Mutating a nanobody against a Lachnospiraceae STAS/SEC14 domain protein

The target was a STAS/SEC14 domain-containing protein from Lachnospiraceae, and the sequence used may be just one domain of it. The site consisted of a loop near the N-terminus, the short helix after it and a neighboring strand, plus a lysine from a later helix.

Target sequence: MIDLYGIVSIPFLKKSAFTGSFRKMRYRLEKVVVEGEERLKATFWWRDVCWEKVLNDEKHSADFSFDKEGLEKAVAWLNQDYEKENKPEE

Starting nanobody (VHH): QVQLVESGGGLVQPGGSLRLSCAASGFIFSGYHFNWYRQVPGQGLEWVTSIISGGKLRYADSVKGRFTVSRDNPKSTVSLQMNSLKPEDTGVYYCMAWSDDNDEEDHWGQGTQVTVSS

Folding the sequences together gives this model.
Amino acid sequence: MIDLYGIVSIPFLKKSAFTGSFRKMRYRLEKVVVEGEERLKATFWWRDVCWEKVLNDEKHSADFSFDKEGLEKAVAWLNQDYEKENKPEE
Amino acid sequence: QVQLVESGGGLVQPGGSLRLSCAASGFIFSGYHFNWYRQVPGQGLEWVTSIISGGKLRYADSVKGRFTVSRDNPKSTVSLQMNSLKPEDTGVYYCMAWSDDNDEEDHWGQGTQVTVSS
């Protein structure tokens, strides 16, 4: 499971995107501005390539509030989608 | 004033070792999370390893078994021992510190370059 407690903070994300990996999953957390509001965008993809080389239709994204609660939900979302895609019927 | 200063970077051949240091001043050392990140151009910062404020050590999968993070509270220093280095470990390494009590501030070093190349 991905666990980012103590590892990434909201001040971090104000300054830089955060990239990580978990087994076959690559992921990125970043601040985005949507209609004048700061949001936390979480993106993952399955190819072992960097952000700049992965195609847009291979990226899977969701957005969350840009605060500690949204960060926790983004991590939970990444973990949920990892398990859905990598633990089929058994 | 809170300050972090990295040192110990350099050029090393694949399979070699380096030891990075992060010297901290201006705050209570034991109450903080300490993180090492690395940056390769065109990417965001990639997480490498951390010491969580309770002392728990965490490592990214790509460095487990090769890197060891430790802290020396009397010297206010965090160290990163990097063994079995690979070209993909190349990057600028940053230390960062923050605490749950003031989670709106983080403190960064200026970075130290690590290059793994034959």
């Amino acid at each position: 499971m991905i666990d980012l407690y103590g590892i990434v903070s909201i001040p971090f994300l104000k300054k830089s995107a955060f990239t990580g990996s978990f087994r076959k999953m690559r992921y990125r957390l970043e601040k985005v501005v949507v209609e004048g509001e700061e949001r936390l965008k979480a993106t993952f993809w399955w190819r072992d390539v960097c952000w700049e080389k992965v195609l847009n239709d291979e990226k899977h994204s969701a957005d969350f509030s840009f605060d500690k609660e949204g960060l926790e939900k983004a991590v939970a979302w990444l973990n949920q989608d990892y398990e859905k895609e990598n633990k089929p019927e058994e | 004033q809170v300050q972090l200063v990295e040192s110990g970077g350099g050029l090393v051949q694949p399979g070699g070792s380096l030891r990075l240091s992060c010297a901290a001043s201006g705050f209570i050392f034991s109450g903080y999370h300490f993180n090492w990140y690395r940056q390769v151009p065109g990417q965001g910062l990639e997480w490498v390893t951390s010491i969580i404020s309770g002392g728990k050590l965490r490592y990214a999968d790509s460095v487990k078994g090769r890197f060891t993070v430790s802290r020396d509270n009397p010297k206010s220093t965090v160290s990163l021992q990097m063994n079995s280095l690979k070209p993909e470990d190349t990057g600028v390494y940053y230390c960062m510190a923050w605490s749950d009590d003031n989670d709106e501030e983080d403190h960064w070093g200026q970075g130290t370059q690590v290059t793994v190349s034959s």

Numbering runs sequentially along each chain, not by an antibody scheme. All structures and outcomes here were computed, and none was checked by experiment.

In the starting model, the nanobody's H33, N35, I52 and W98 gathered around the target's Y5-G6-I7 stretch, with D100 hydrogen bonded to Y5. Framework residues Y37, L45, W47 and W108 covered the target's F12 and F18. Salt bridges joined the nanobody's R58, D103 and D106 to the target's D3, K68 and K15, respectively. This was the first lead, and each design was built on and compared with the current lead.

S50I+D103T came out behind in the prediction. In CDR2, S50 had only grazed the target's I7, whereas isoleucine packed against G6, and H33 lost its packing on the target's Y5 and G6. In CDR3, threonine replaced the salt bridge to the target's K68 with a hydrogen bond. Crowding near the loop or the weaker polar contact could have been responsible.

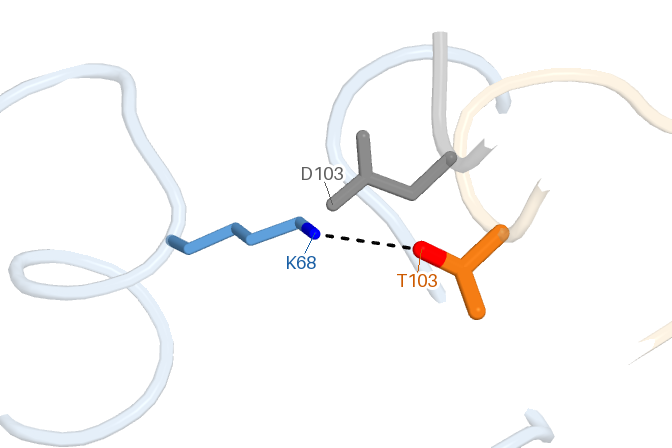
D103T beside the target's K68, with the old side chain in gray, the new one in orange and target residues in blue. In every panel, a dashed line is a polar contact in that particular model; a bond that most other predictions lack is treated as absent in the text.

N35D+D103Y+E104D was predicted to be very damaging. The model could not place this nanobody with confidence, so there were no new contacts to read. N35 in CDR1 had hydrogen bonded to the backbone of the target's G6, and aspartate lacks asparagine's side-chain donor. That was one plausible cause, although the salt bridge from D103 was removed too.

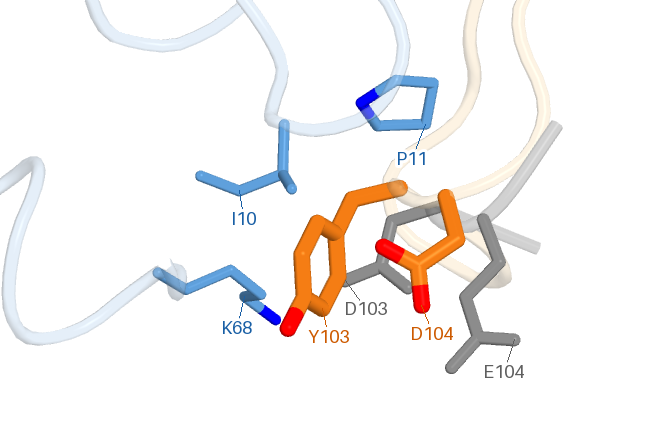
D103Y+E104D laid onto the earlier design's pose, near the target's I10, P11 and K68.

With H33N+F34M+E104Y, predicted binding was much weaker, and again no reliable pose emerged. H33 had lain against the target's Y5 and G6, while F34 had no steady contact and E104 only brushed the target's P11. Losing the histidine ring was therefore the most direct suspect.

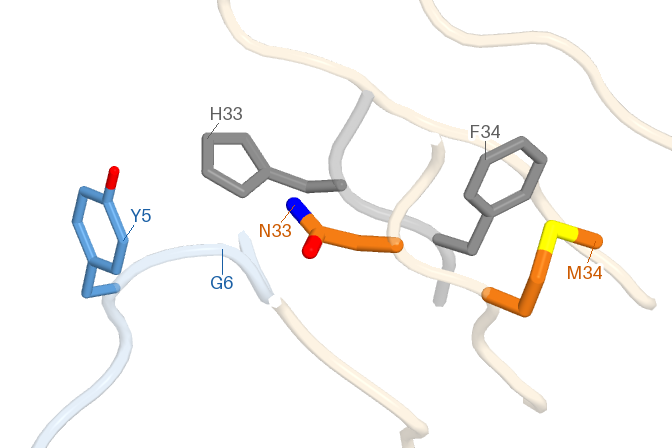
H33N+F34M with the target's Y5 and G6.

K56R+R58A was more likely to bind, by the model, and became the current lead. The salt bridge to the target's D3 moved along CDR2 from position 58 to 56. Where K56 had made no lasting contact, arginine also packed on D3 and hydrogen bonded to its backbone, as its broad guanidinium group allows. A58 lightly touched the target's I7, and S50 now packed there. The fuller grip on D3 may have outweighed the loss of D106's salt bridge to the target's K15.

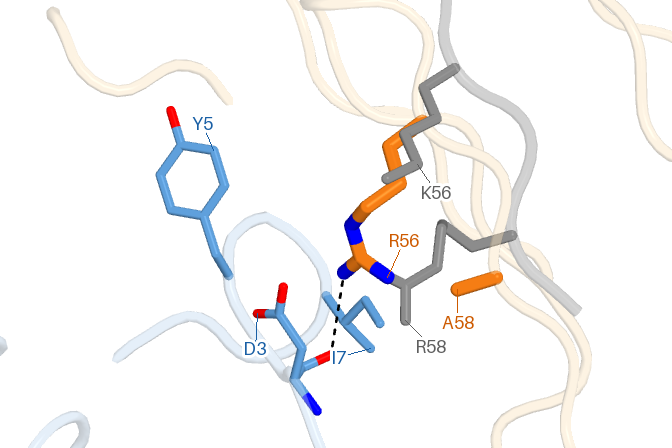
K56R+R58A with the target's D3, Y5 and I7.

H33L+D103W+D106R fell far behind in the prediction, with no dependable pose. It removed the histidine from the target's Y5 and G6, the salt bridge to K68, and an aspartate that hydrogen bonded to the target's S9 and F12 backbone. Arginine also brought positive charge toward a lysine-bearing helix. The blame could not be divided among them.

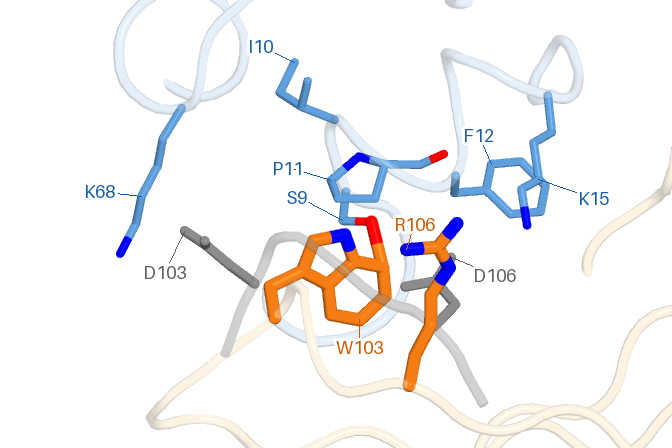
D103W+D106R with the target's S9, I10, P11, F12, K15 and K68.

I52L+E105L+D106E was much less likely to bind, by the model, and the contacts did not explain it well. L52 still packed on the target's Y5 and G6. E106 kept the aspartate's hydrogen bonds, added packing on the target's P11 and F12, and formed a salt bridge with K15. Against that, position 105 lost a faint touch on the target's P11, and N35 lost its bond to the G6 backbone.

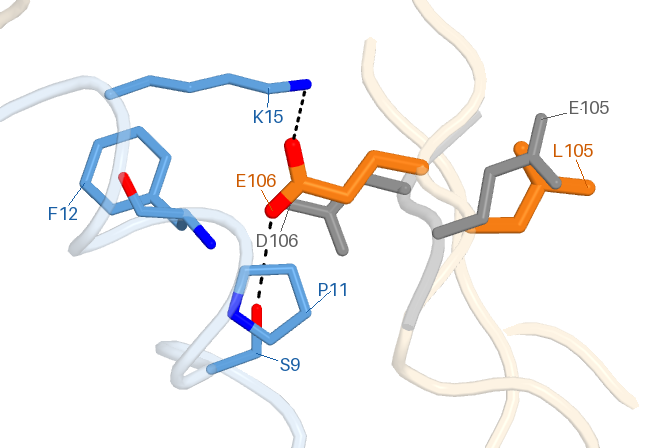
D106E+E105L with the target's S9, P11, F12 and K15.

Predicted binding was far weaker for S50E+I52L+E104S, which could not be docked convincingly. S50 had sat against the target's I7, with I52 on Y5 and G6. Glutamate may have been too long and too charged for that nonpolar spot, but I52L had now appeared in two large setbacks and was also suspect.

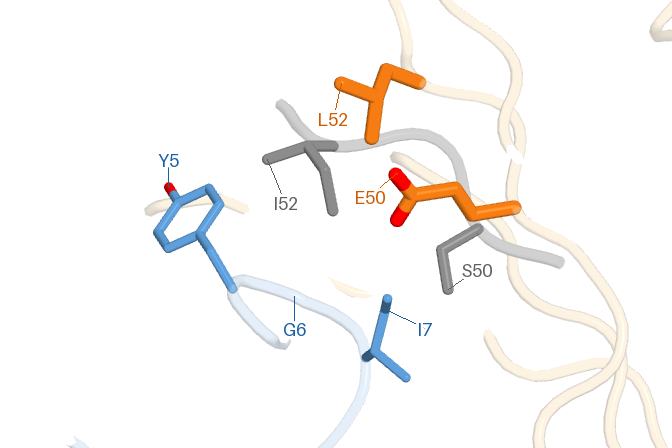
S50E+I52L with the target's Y5, G6 and I7.

S53Y+E104L+D106G was predicted to be advantageous and took over as the current lead. Y53 just reached the target's Y5, and L104 hydrogen bonded through its backbone to the target's K14. G106 gave up the aspartate's hydrogen bonds and only skimmed the target's P11. Elsewhere, L45 gained contacts with the target's K15 and S16, and I52 with I7, while N35's bond to G6, R56's bond to the D3 backbone and S50's packing on I7 disappeared. Glycine may have let CDR3 settle differently, though no mutation was isolated.

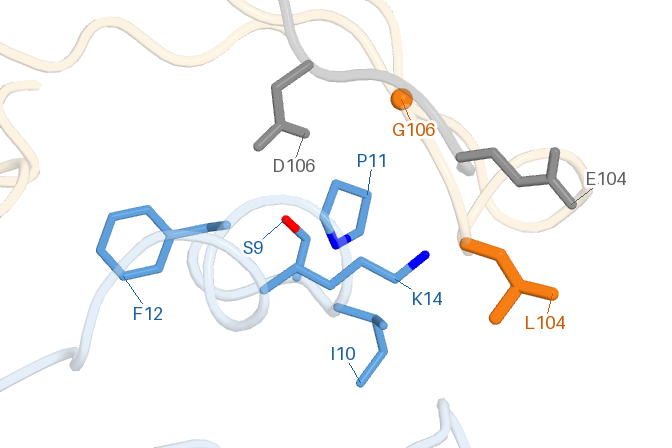
D106G+E104L with the target's S9, I10, P11, F12 and K14.

R56Y+A58V+W98L proved very damaging in the prediction. Tyrosine could not replace the salt bridge to the target's D3 and found no steady partner, and V58 lost alanine's packing on I7. L98 in CDR3 still touched the target's G6 and S9, though leucine offers less surface than tryptophan. Releasing D3 seemed a likely contributor.

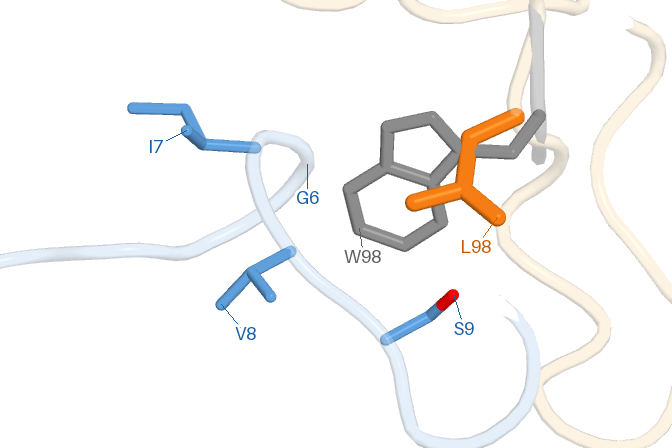
W98L, with the old binder laid onto the new pose, beside the target's G6, I7, V8 and S9.

By the model, H33S+S50N+E105V was far less likely to bind. Serine lost the histidine's hold on the target's Y5 and G6, and valine could not keep the salt bridge that E105 made with the target's K14 in the current lead. N50 gained a hydrogen bond to the target's G6 backbone, but N35, I52 and A58 all lost contacts with I7. One new polar contact apparently did not make up for these losses.

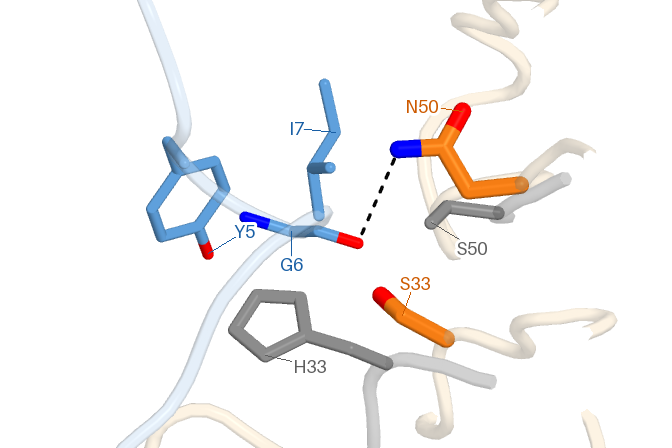
S50N+H33S with the target's Y5, G6 and I7.

G54S+D103Y was predicted to be tolerated, about level with the current lead, and was not kept. Position 54 in CDR2 stayed off the target. Y103 packed on the target's K68 as D103 had, and an aromatic ring can lie comfortably along a lysine's aliphatic stem. A negative charge at 103 thus seemed unnecessary in this background.

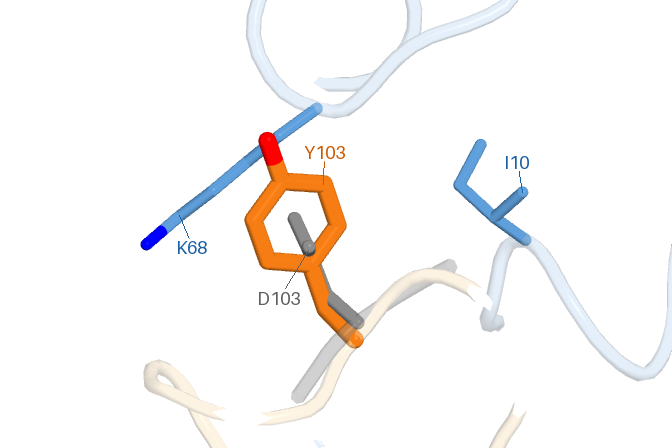
D103Y with the target's I10 and K68.

D100N+L104F+G106A came out well behind in the prediction. N100 still packed on the target's Y5 but lost the hydrogen bond, for which a carboxylate is the stronger acceptor. F104 lost the backbone bond to the target's K14, and A106 pressed on P11. D103, E105 and W108 lost contacts with the target's K68, K14 and P11, respectively, suggesting that CDR3 as a whole sat less well.

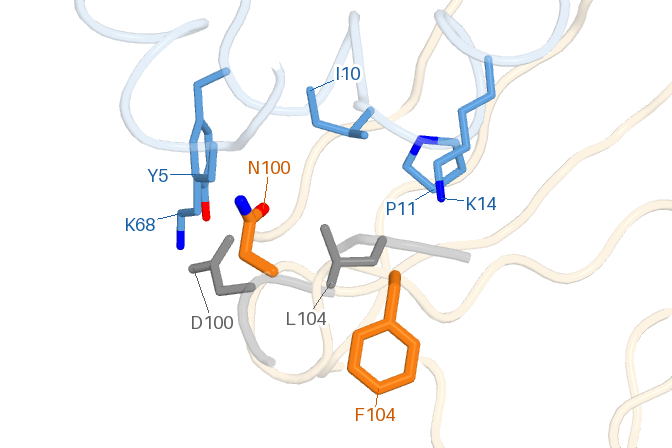
D100N+L104F with the target's Y5, I10, P11, K14 and K68.

For S50R+Y53E+A58I, predicted binding dropped sharply and the pose shifted. R50 hydrogen bonded to the backbone of the target's Y5, but E53 lost the tyrosine's light touch on Y5, I58 no longer packed on I7, and H33 came away from the target's loop. The long arginine may have forced the rearrangement.

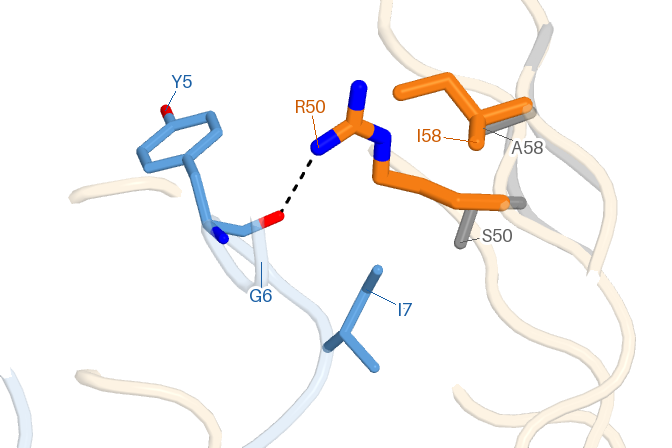
S50R+A58I, with the old binder laid onto the new pose, near the target's Y5, G6 and I7.

I52L+A58G+L104F was predicted to be highly damaging. F104 kept the backbone bond to the target's K14 and packed on I10, K14 and F66. However, L52 retained only Y5 of the target's Y5-G6-I7 stretch, G58 had no side chain to offer I7, and H33 lost its packing. Extra contact at the helix apparently could not compensate for a looser fit on the loop.

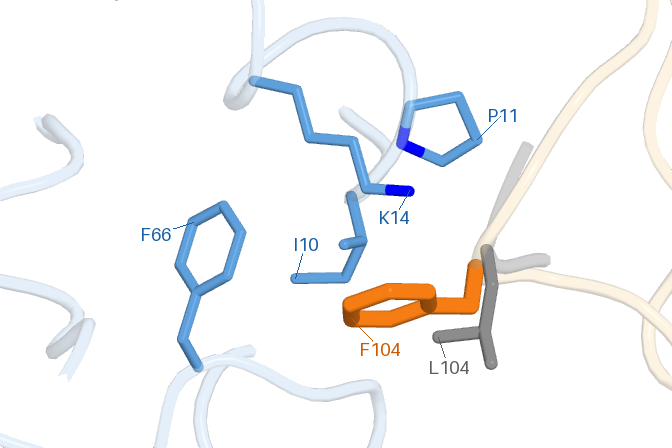
L104F with the target's I10, P11, K14 and F66.

The model rated N35S+D100W+E105Y much less likely to bind and gave it no trustworthy pose. Each mutation replaced a polar partner: N35 had bonded to the target's I7 backbone, D100 to Y5, and E105 to K14. Tryptophan also added considerable bulk beside the target's Y5. Any of these could have mattered.

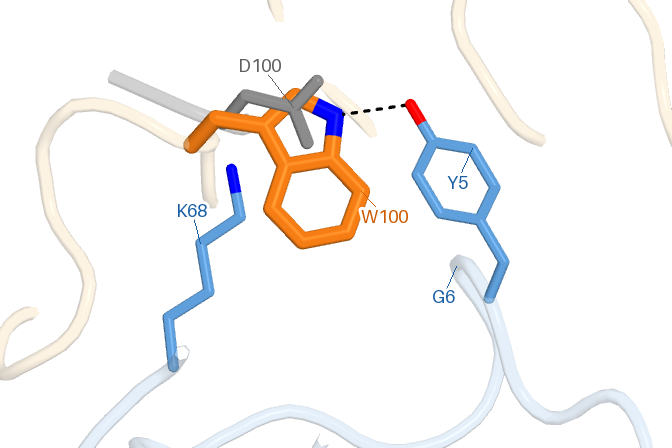
D100W with the target's Y5, G6 and K68.

F34M+G54S+D103Y had stronger predicted binding and became the current lead. Since G54S+D103Y had made no real difference on the same background, the gain pointed to F34M. Neither M34 nor S54 had a steady target contact, and Y103 again packed on the target's K68. As with the pair alone, S50 packed on the target's I7, Y53 packed on Y5, and I52 let go of I7. This time R56 also regained its bond to the target's D3 backbone. Position 34 usually faces the nanobody core, so methionine may have acted indirectly by adjusting the nearby loops.

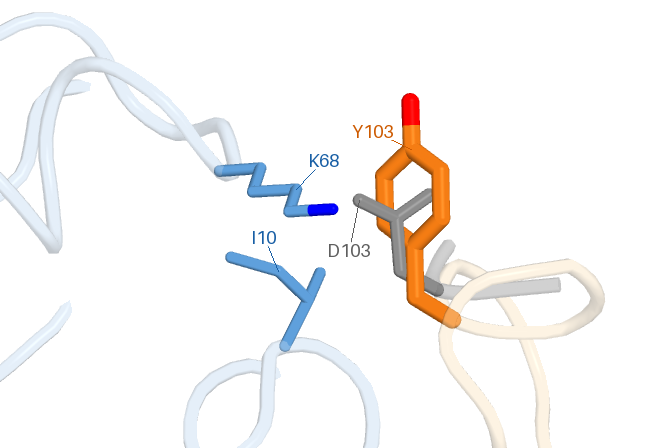
D103Y beside the target's I10 and K68.

Y53N+A58Q+G106S came out about even in the prediction, so the current lead stayed. N53 traded packing on the target's Y5 for a hydrogen bond, Q58 only brushed D3, L4 and I7, and S106 packed on P11. Y103 and L104 picked up the target's I10, while L104's bond to K14 and W108's packing on P11 were lost. Gains and losses seemed to cancel.

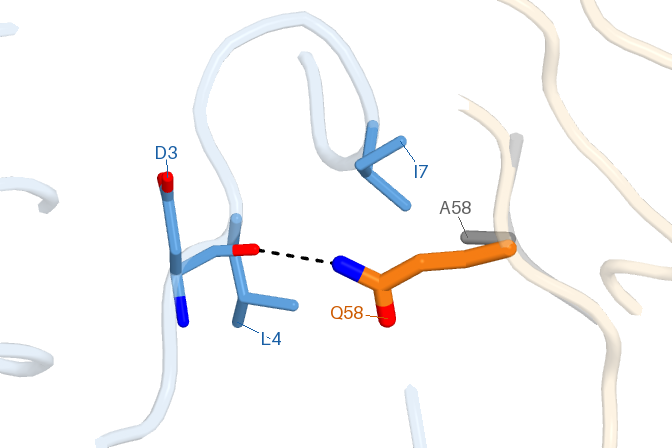
A58Q with the target's D3, L4 and I7.

H33N+I52G+L104D left predicted binding much weaker. N33 kept the target's G6 but lost Y5, G52 lost both, and D100 stopped packing on Y5, although it gained a salt bridge to the target's K68. D104 preserved the bond to the target's K14, as a backbone contact can. Stripping the packing from around the target's Y5 was the likeliest cause.

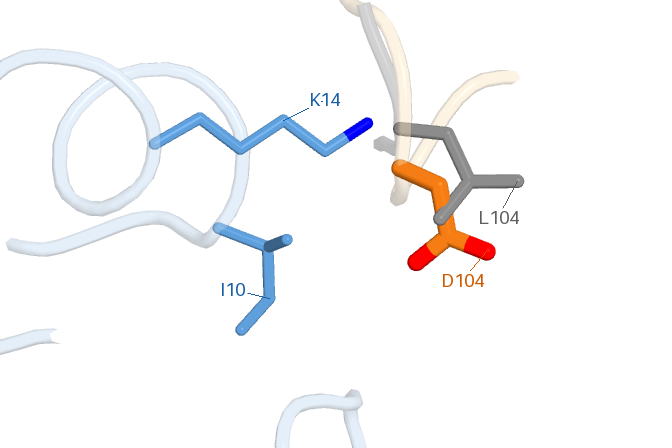
L104D with the target's I10 and K14.

The best design overall carried F34M+S53Y+G54S+K56R+R58A+D103Y+E104L+D106G. It came out far ahead of the start in the prediction, with a confidently modelled interface.

Final nanobody: QVQLVESGGGLVQPGGSLRLSCAASGFIFSGYHMNWYRQVPGQGLEWVTSIIYSGRLAYADSVKGRFTVSRDNPKSTVSLQMNSLKPEDTGVYYCMAWSDDNYLEGHWGQGTQVTVSS

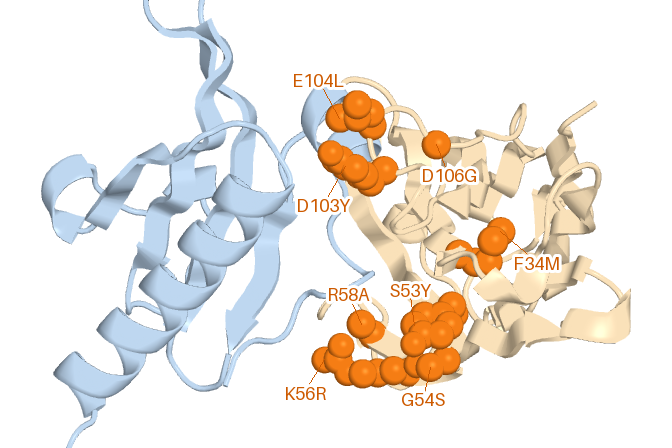
The whole final complex, with the target in pale blue, the binder in pale orange and side chains that differ from the start as orange spheres.

The predictions favored, above all, a close fit around the target's Y5-G6-I7 loop. On the nanobody, that meant the H33 ring and branched I52 against Y5 and G6, W98 over the target's G6 and S9, and the D100 carboxylate bonded to Y5. They also favored an arginine for the target's D3, supplied from position 56. The aromatic and aliphatic framework residues Y37, L45, W47 and W108 covered the patch around the target's F12, though they were never varied.

The edges were more forgiving in the model. The nanobody accepted tyrosine or asparagine at 53, alanine or glutamine at 58, aspartate or tyrosine at 103, and glycine or serine at 106. Leucine at 104 was part of one improvement, and methionine at 34 appeared to help without a steady target contact.

The predictions disfavored every design that replaced H33, N35, I52, R56, W98, D100 or E105, or put anything larger than serine at 50. Those mutations always came with others, so they are warnings rather than individual verdicts. New contacts at the target's helix did not rescue designs that loosened the hold on its loop.